Substitutions in a minibinder against a Chryseobacterium DNA-binding protein

The target is a DNA-binding protein from an unclassified Chryseobacterium, or possibly one domain of it.

Target sequence: MEYTKLEAQAMLGIGNTSFYKYVKSLNIQMRTQINDKGKVSYIRVEDFERIMHKLGKTKEDLIQNPNYHQP

Starting binder sequence: MSQQQRRRVRREIRILAFMLYLIPEQVANREFASNFEAIFNVRRLLMHLRRAYRLADREQRRVIRIIYRRAQRLLNRLLN

Modelled complex:
Amino acid sequence: MEYTKLEAQAMLGIGNTSFYKYVKSLNIQMRTQINDKGKVSYIRVEDFERIMHKLGKTKEDLIQNPNYHQP
Amino acid sequence: MSQQQRRRVRREIRILAFMLYLIPEQVANREFASNFEAIFNVRRLLMHLRRAYRLADREQRRVIRIIYRRAQRLLNRLLN
């Protein structure tokens, strides 16, 4: 399963600079979809958890609703 | 309301507030497939704020109302 970059950053509480630092240092490959209007990035849950652990956080600190598109 | 529920709502408020902060930057950086996707995410954010409001205590509701108003203003800007 995956989170969008938006969802992941919101849960982690980090901006672009910090987020991309972890993506690079942990050698994370995100899935991206590029079109003529924009670029959307997705991170695997497993890789999100690696960043979470680097930040010293647990699932209970971050995730109350793991799927923000549901009611 | 239990202390556990109060903590869960507090965490949800923090996540939703930060998401609201991120959306304008991601619009500016073209990190959505379209303006419609950005609008969709703000509407989803508003929905989650309404759910959190129902579970929140009095102090938390005051904070949620502030975030909700800001999210509505962002939505109006994106629809304009």
């Amino acid at each position: 399963m995956e989170y969008t970059k938006l969802e992941a950053q919101a849960m982690l509480g980090i901006g672009n600079t910090s987020f991309y630092k972890y993506v690079k240092s942990l050698n994370i490959q995100m899935r991206t979809q590029i079109n003529d209007k924009g670029k959307v990035s997705y991170i695997r849950v497993e890789d999100f958890e690696r960043i979470m652990h680097k930040l010293g956080k647990t699932k209970e600190d971050l995730i109350q609703n793991p799927n923000y598109h549901q009611p | 309301m239990s202390q556990q529920q109060r903590r869960r709502v507090r965490r949800e408020i923090r996540i939703l507030a930060f998401m609201l902060y991120l959306i304008p930057e991601q619009v500016a950086n073209r990190e959505f497939a379209s303006n419609f996707e950005a609008i969709f995410n703000v509407r989803r954010l508003l929905m989650h704020l309404r759910r959190a409001y129902r579970l929140a205590d009095r102090e938390q509701r005051r904070v949620i109302r502030i975030i909700y108003r800001r999210a509505q203003r962002l939505l109006n800007r994106l629809l304009n």

All structures and changes in binding described here are computed predictions, and none has been checked by experiment.

1. Q: With the starting binder as the template, the design to beat, what does L22N in its first helix do? A: It is expected to reduce affinity sharply. Binder Leu22 lies against target Leu6, Gln9 and Ala10, whereas the asparagine variant has no reliable placement on the target. A polar amide is probably a poor match for this largely nonpolar patch. The template stays.

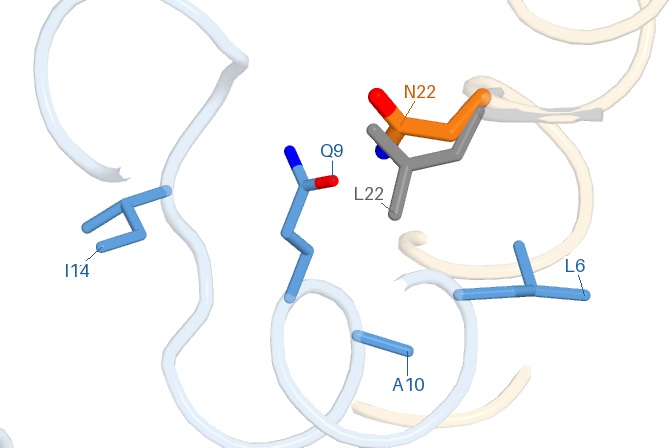
L22N overlaid on the template's pose near target Leu6, Gln9, Ala10 and Ile14, with the old side chain gray, the new one orange and target residues blue. These views use one predicted model apiece and draw its polar contacts as dashes; the text counts only contacts that most of the models share.

2. Q: What follows from F32K, in the loop after that helix? A: The modelled interaction gets weaker. Binder Phe32 touches target Leu6, while lysine finds no lasting partner. The binder's Arg30 also loses its backbone hydrogen bond to target Lys39, although its Phe36 gains contact with target Asn35, Lys37 and Gly38. Extra positive charge may be unwelcome near the target's lysines, and the substitution is dropped.

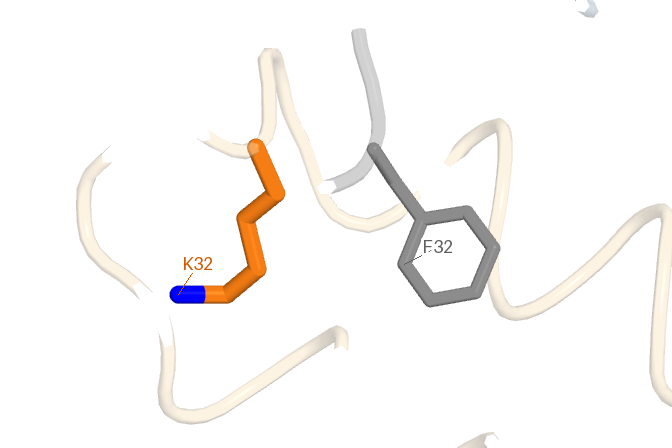
F32K, with the old binder overlaid on the new pose and no target residue near enough to draw.

3. Q: How do I23M and Q26W, both in the first helix, fare together? A: The pair is predicted to destabilize the complex severely. In the template, both binder residues touch target Leu6, and Gln26 hydrogen-bonds to target Gln9. The variant cannot be positioned with confidence. Tryptophan is bulky and lacks glutamine's amide, but methionine could also be responsible. Neither is kept.

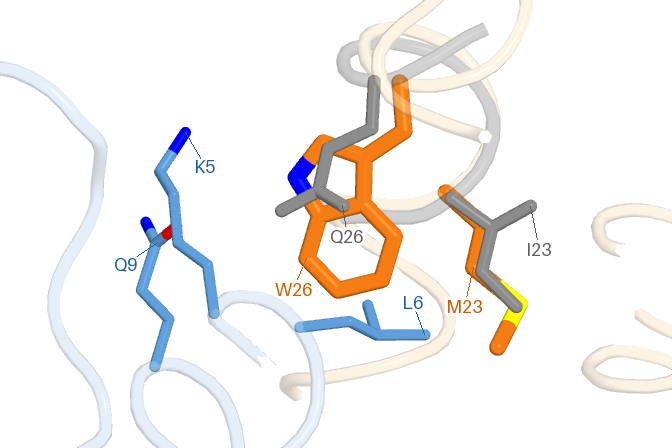
Q26W and I23M overlaid on the template's pose near target Lys5, Leu6 and Gln9.

4. Q: What happens when the loop takes R30M and F32E? A: Predicted affinity is essentially unchanged. Binder Arg30's backbone bond to target Lys39 and binder Phe32's contact with target Leu6 both disappear. The binder shifts, bringing its Phe18 onto target Ala10 and its Met19 onto target Glu7. Phe32 thus seems dispensable in this setting, perhaps because a more negative loop compensates. With no gain, the template stands.

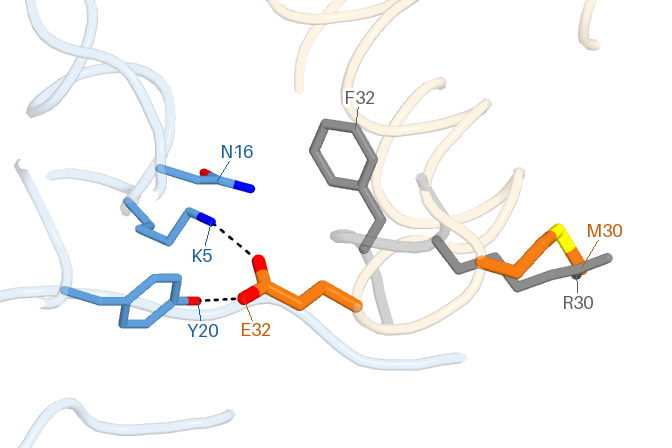
F32E and R30M, with the old binder overlaid on the new pose, near target Lys5, Asn16 and Tyr20.

5. Q: What about F18Y in the first helix with E37Q in the second? A: A large loss of affinity is expected. Binder Phe18 rests on target Gln9, Gly13 and Ile14, and binder Glu37 only grazes target Val40. No dependable binding mode emerges for the variant. Either the added hydroxyl or the lost negative charge could matter, and both substitutions are discarded.

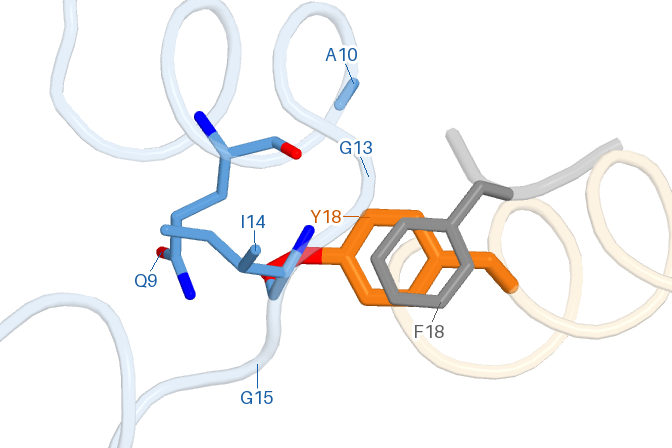
F18Y beside target Gln9, Ala10, Gly13, Ile14 and Gly15.

6. Q: What is the effect of a tyrosine in each of those helices, L22Y and N41Y? A: The modelled interaction gets much weaker. Binder Leu22 and Asn41 both meet target Leu6, with Leu22 also reaching target Gln9 and Ala10. The variant's position is uncertain. Two large rings may crowd the space around the target leucine, though neither is tested alone. The template is retained.

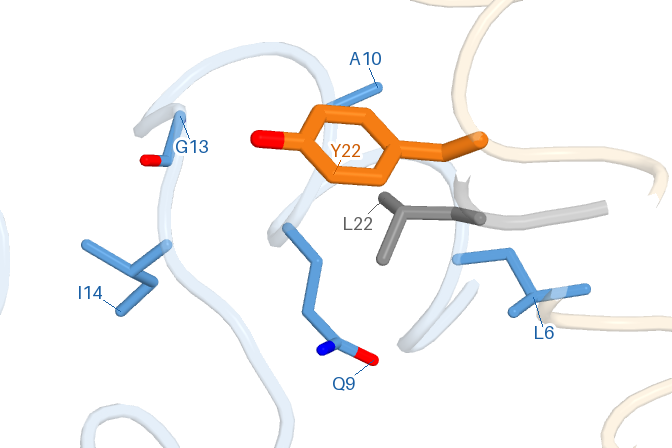
L22Y beside target Leu6, Gln9, Ala10, Gly13 and Ile14.

7. Q: How does the first helix respond to I15M? A: This substitution is predicted to destabilize the complex strongly. Binder Ile15 touches target Ala10, Met11 and Tyr68, but methionine keeps only Met11. The binder moves, and its Gln26 leaves target Leu6 and hydrogen-bonds to target Asn16. Branched isoleucine likely fills this site better than a flexible, unbranched chain, so hydrophobicity alone seems insufficient. Ile15 stays.

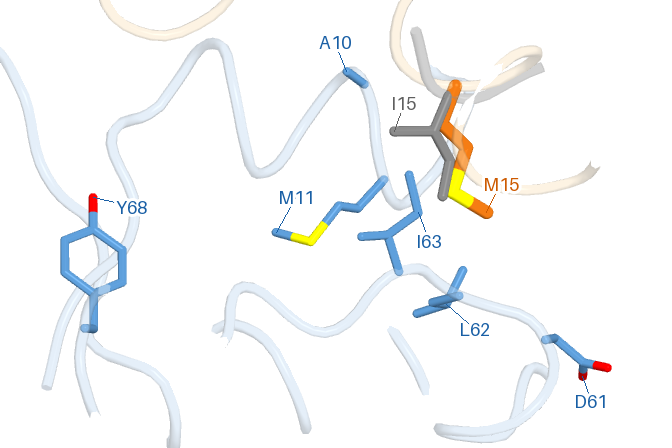
I15M among target Ala10, Met11, Asp61, Leu62, Ile63 and Tyr68.

8. Q: What comes of replacing an arginine in each helix, with R14Q and R51L? A: Affinity is expected to fall steeply. Binder Arg14 sits close to the like charge of target Lys57, and binder Arg51 just brushes target Asn65. Removing a repulsion might seem helpful, yet the variant has no trustworthy docking position. These contacts do not explain the loss, and both arginines remain.

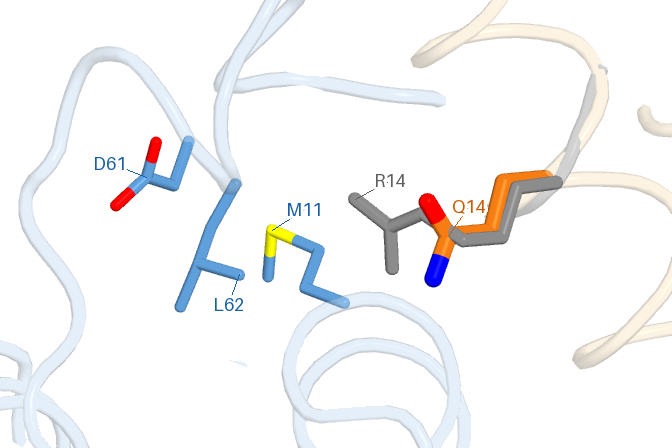
R14Q overlaid on the template's pose near target Met11, Asp61 and Leu62.

9. Q: What does R44H do in the second helix? A: It makes the modelled interaction far weaker. Binder Arg44 forms a salt bridge with target Glu7, lies against target Tyr68 and hydrogen-bonds to that tyrosine's backbone. The histidine variant cannot be placed reliably. Shorter and mostly uncharged, histidine probably offers neither the reach nor the charge this site needs. Arg44 is kept.

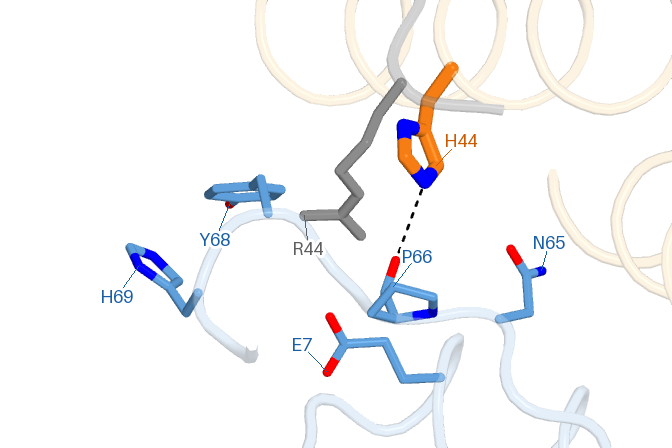
R44H beside target Glu7, Asn65, Pro66, Tyr68 and His69.

10. Q: And H48V, one turn farther along? A: Severe destabilization of the complex is predicted. Binder His48 leans on target Tyr68, and with valine the model settles on no convincing arrangement. Valine may be too short to replace a ring against the tyrosine, and it is also less suited to a helix. The template is unchanged.

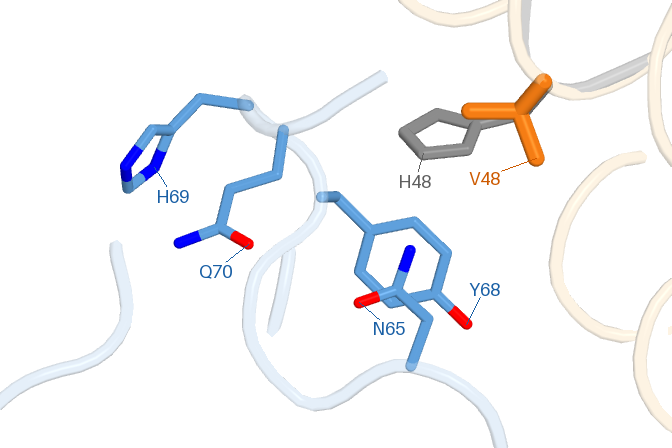
H48V overlaid on the template's pose near target Asn65, Tyr68, His69 and Gln70.

11. Q: How do I15L and F18W fare in the first helix? A: They are expected to reduce affinity greatly. Binder Ile15 and Phe18 together cover the target from Gln9 to Met11, along with Gly13, Ile14 and Tyr68. The variant's placement is doubtful. Both replacements are hydrophobic, which suggests that shape matters here, although their effects cannot be separated. Neither goes forward.

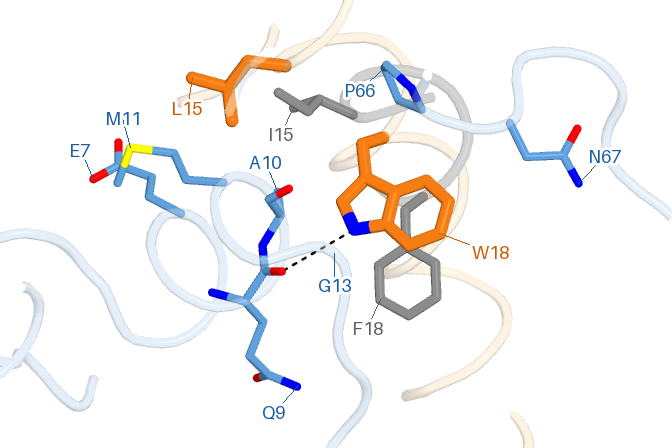
F18W and I15L near target Glu7, Gln9, Ala10, Met11, Gly13, Pro66 and Asn67.

12. Q: What happens with E37A alone, in the second helix? A: The modelled interaction weakens drastically. Binder Glu37 makes only glancing contact with target Val40, yet the alanine variant has no well-defined position. So light a contact does not account for the result. The glutamate might contribute through its charge or by supporting the binder's own structure, and it stays.

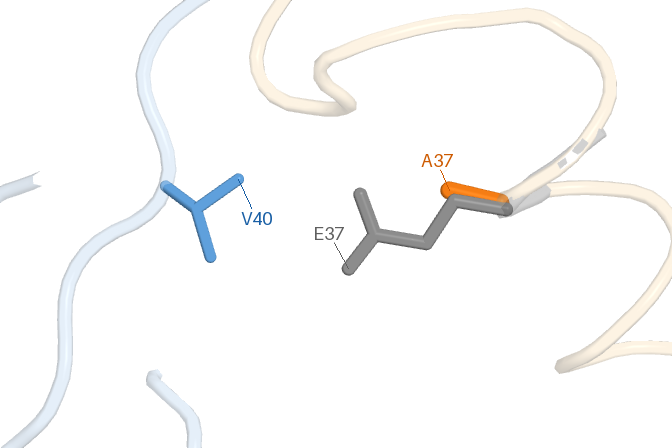
E37A overlaid on the template's pose near target Val40.

13. Q: What if R14K and E37D change two side chains while preserving their charges? A: The complex is predicted to be far less stable. Binder Arg14 is near target Lys57 and binder Glu37 skims target Val40, but the variant cannot be docked with confidence. Preserving charge is not enough for this pair. Length or shape may matter, though the contacts leave the cause open. Both are set aside.

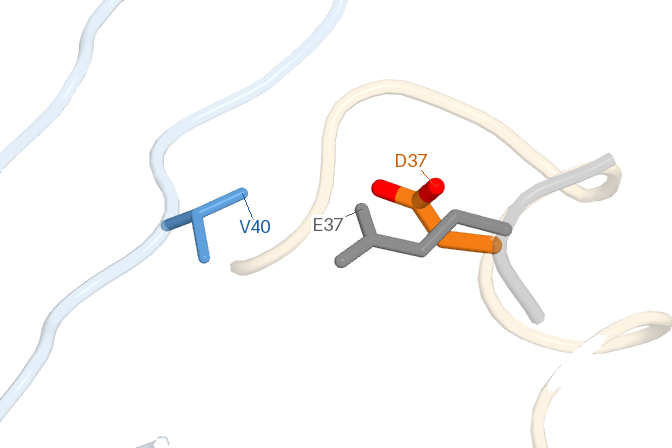
E37D overlaid on the template's pose near target Val40.

14. Q: What does R11A do, early in the first helix? A: It is expected to enhance affinity. Binder Arg11 hydrogen-bonds to the backbone of target Glu60 and touches target Asp61 and Gln64, whereas alanine sits against target Ile63. The binder shifts so that its Phe18 meets target Ala10, its Met19 meets target Glu7 and its Gln26 bonds to target Asn16. Those contacts also appear with I15M, so they cannot alone explain the gain. A small nonpolar side chain may simply fit better against this target loop. The R11A design becomes the template.

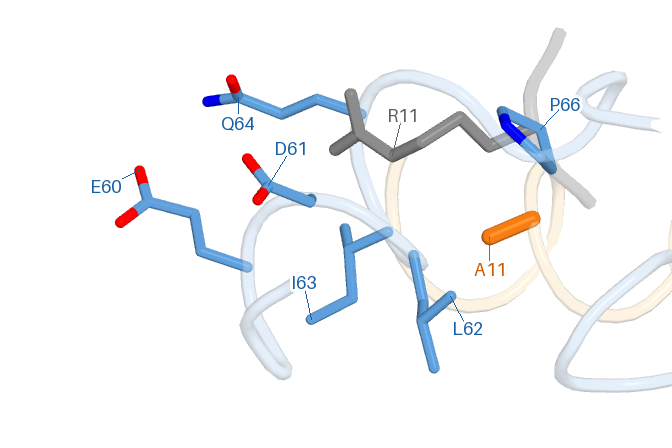
R11A beside target Glu60, Asp61, Leu62, Ile63, Gln64 and Pro66.

15. Q: On this template, what follows from A11F and N41F? A: A large drop in affinity is predicted. Binder Ala11 touches target Ile63, while binder Asn41 now hydrogen-bonds to target Thr4 as well as touching target Leu6. The variant has no credible placement. Phenylalanine cannot make that hydrogen bond and may be too large at either site. Both substitutions are dropped.

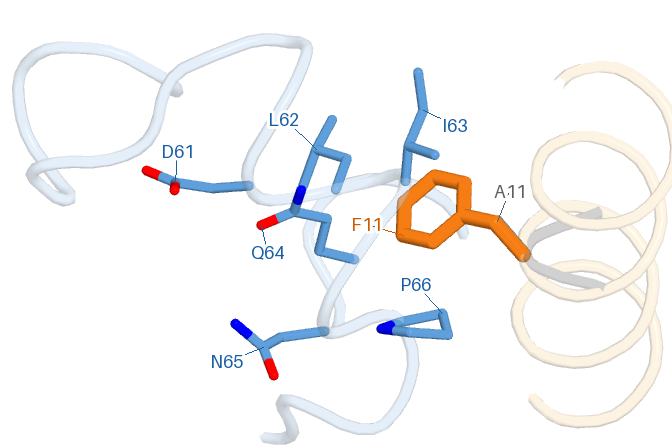
A11F overlaid on the template's pose near target Asp61, Leu62, Ile63, Gln64, Asn65 and Pro66.

16. Q: What is the result of pairing F18Y with N41S? A: The modelled interaction becomes much weaker. Binder Tyr18 keeps the phenylalanine's contacts with target Ala10 and Gly13. Binder Ser41, however, loses the bond to target Thr4 and scarcely reaches target Leu6, and binder Glu37 loses a hydrogen bond to the backbone of target Ser41. This points toward the shorter side chain at position 41, but does not clear the tyrosine. The template holds.

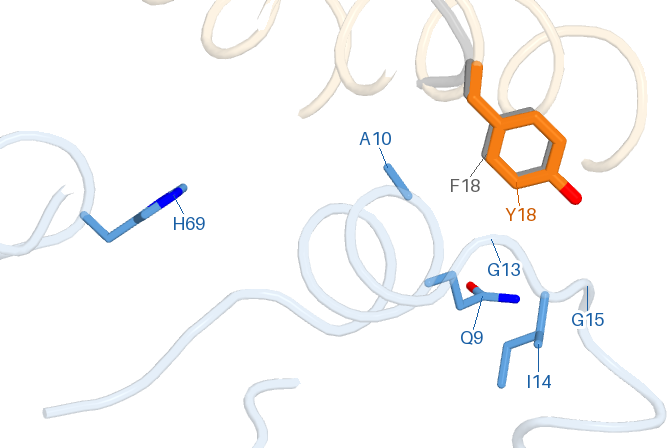
F18Y near target Gln9, Ala10, Gly13, Ile14, Gly15 and His69.

17. Q: How does the loop take E31D? A: The substitution is predicted to destabilize the complex. Binder Glu31 touches and hydrogen-bonds to target Asn16, and aspartate does the same, so the contacts offer no explanation. The shorter side chain might strain the loop to reach its partner. Glu31 is retained.

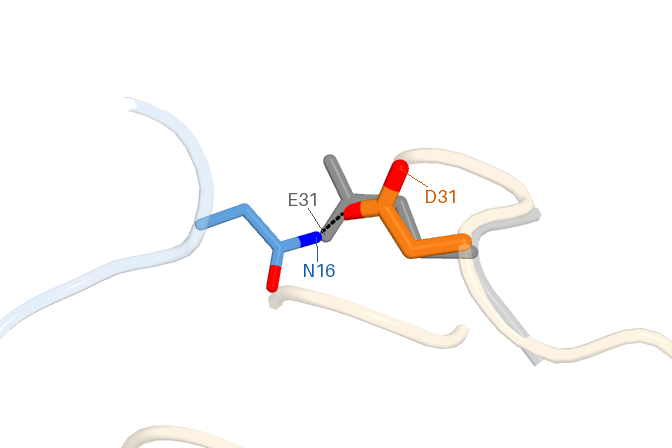
E31D beside target Asn16.

18. Q: What do A33D in the loop and F36Y in the second helix do together? A: The modelled interaction gets stronger. Binder Ala33 has no persistent partner, but aspartate forms a salt bridge with target Lys39. Binder Tyr36 keeps the phenylalanine's contacts with target Lys37, Gly38 and Val40, adds target Lys39 and hydrogen-bonds to target Asn35. Both plausibly suit this polar, lysine-bearing stretch, though their shares of the gain are unknown. Both join the template.

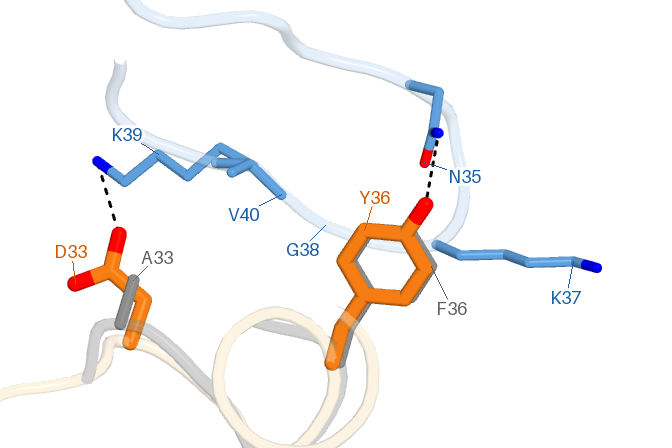
F36Y and A33D beside target Asn35, Lys37, Gly38, Lys39 and Val40.

19. Q: What about F40V and N41Y, neighbors in the second helix? A: They are expected to reduce affinity markedly. Binder Phe40 lies on target Thr4 and Val40, and binder Asn41 bonds to target Thr4 and touches target Leu6. The variant's binding mode is unresolved. Valine may leave a gap, or tyrosine may crowd the site. Neither is adopted.

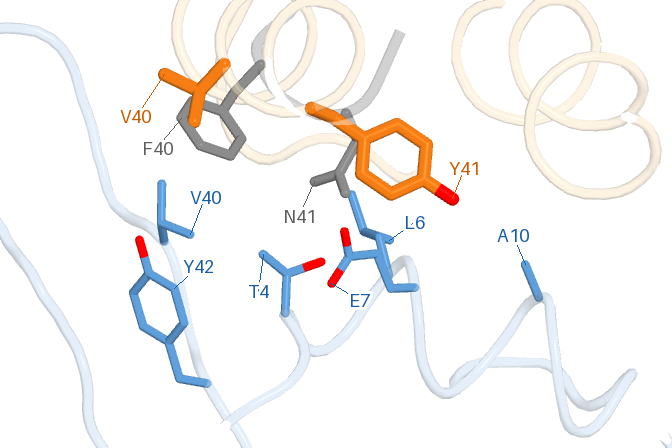
N41Y and F40V near target Thr4, Leu6, Glu7, Ala10, Val40 and Tyr42.

The best design overall comes from trial 18 and carries R11A, A33D and F36Y. Its interface is modelled with confidence, and it is predicted to bind far more strongly than the starting binder.

Final binder sequence: MSQQQRRRVRAEIRILAFMLYLIPEQVANREFDSNYEAIFNVRRLLMHLRRAYRLADREQRRVIRIIYRRAQRLLNRLLN

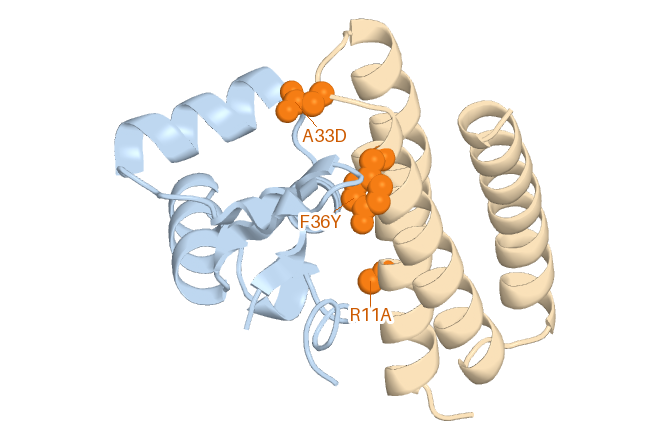
The whole final complex, with the target pale blue, the binder pale orange and side chains that differ from the start shown as orange spheres.

What, then, does this target want? The predictions favor a closely fitted hydrophobic face on the binder's first helix. Ile15, Phe18, Met19, Leu22 and Ile23 cover the target surface around Leu6, Ala10, Met11 and Gly13, with branched Ile15 and nonpolar Leu22 supported by single substitutions. At binder position 11, small alanine is favored over arginine.

Around that face, the predictions favor polar side chains with enough reach. Binder Gln26 hydrogen-bonds to target Lys5, Gln9 and Asn16, and binder Glu31 to target Asn16. In the second helix, Asn41 bonds to target Thr4, Arg44 pairs with target Glu7, and His48 bonds to that glutamate while resting on target Tyr68. For the target stretch from Asn35 to Ser41, the favored binder residues are acidic Asp33 and Glu37 and aromatic Tyr36, with Phe40 alongside.

The predictions argue against lysine at binder position 32, shortening Glu31 or Glu37, and replacing Arg44 with histidine or His48 with valine. Every variant that alters binder Arg14, Phe18 or Asn41, or adds an aromatic ring near target Leu6, is predicted to bind far more weakly, although each carries a second substitution. Even a conservative change, or one at a lightly touching position, can be costly in these models.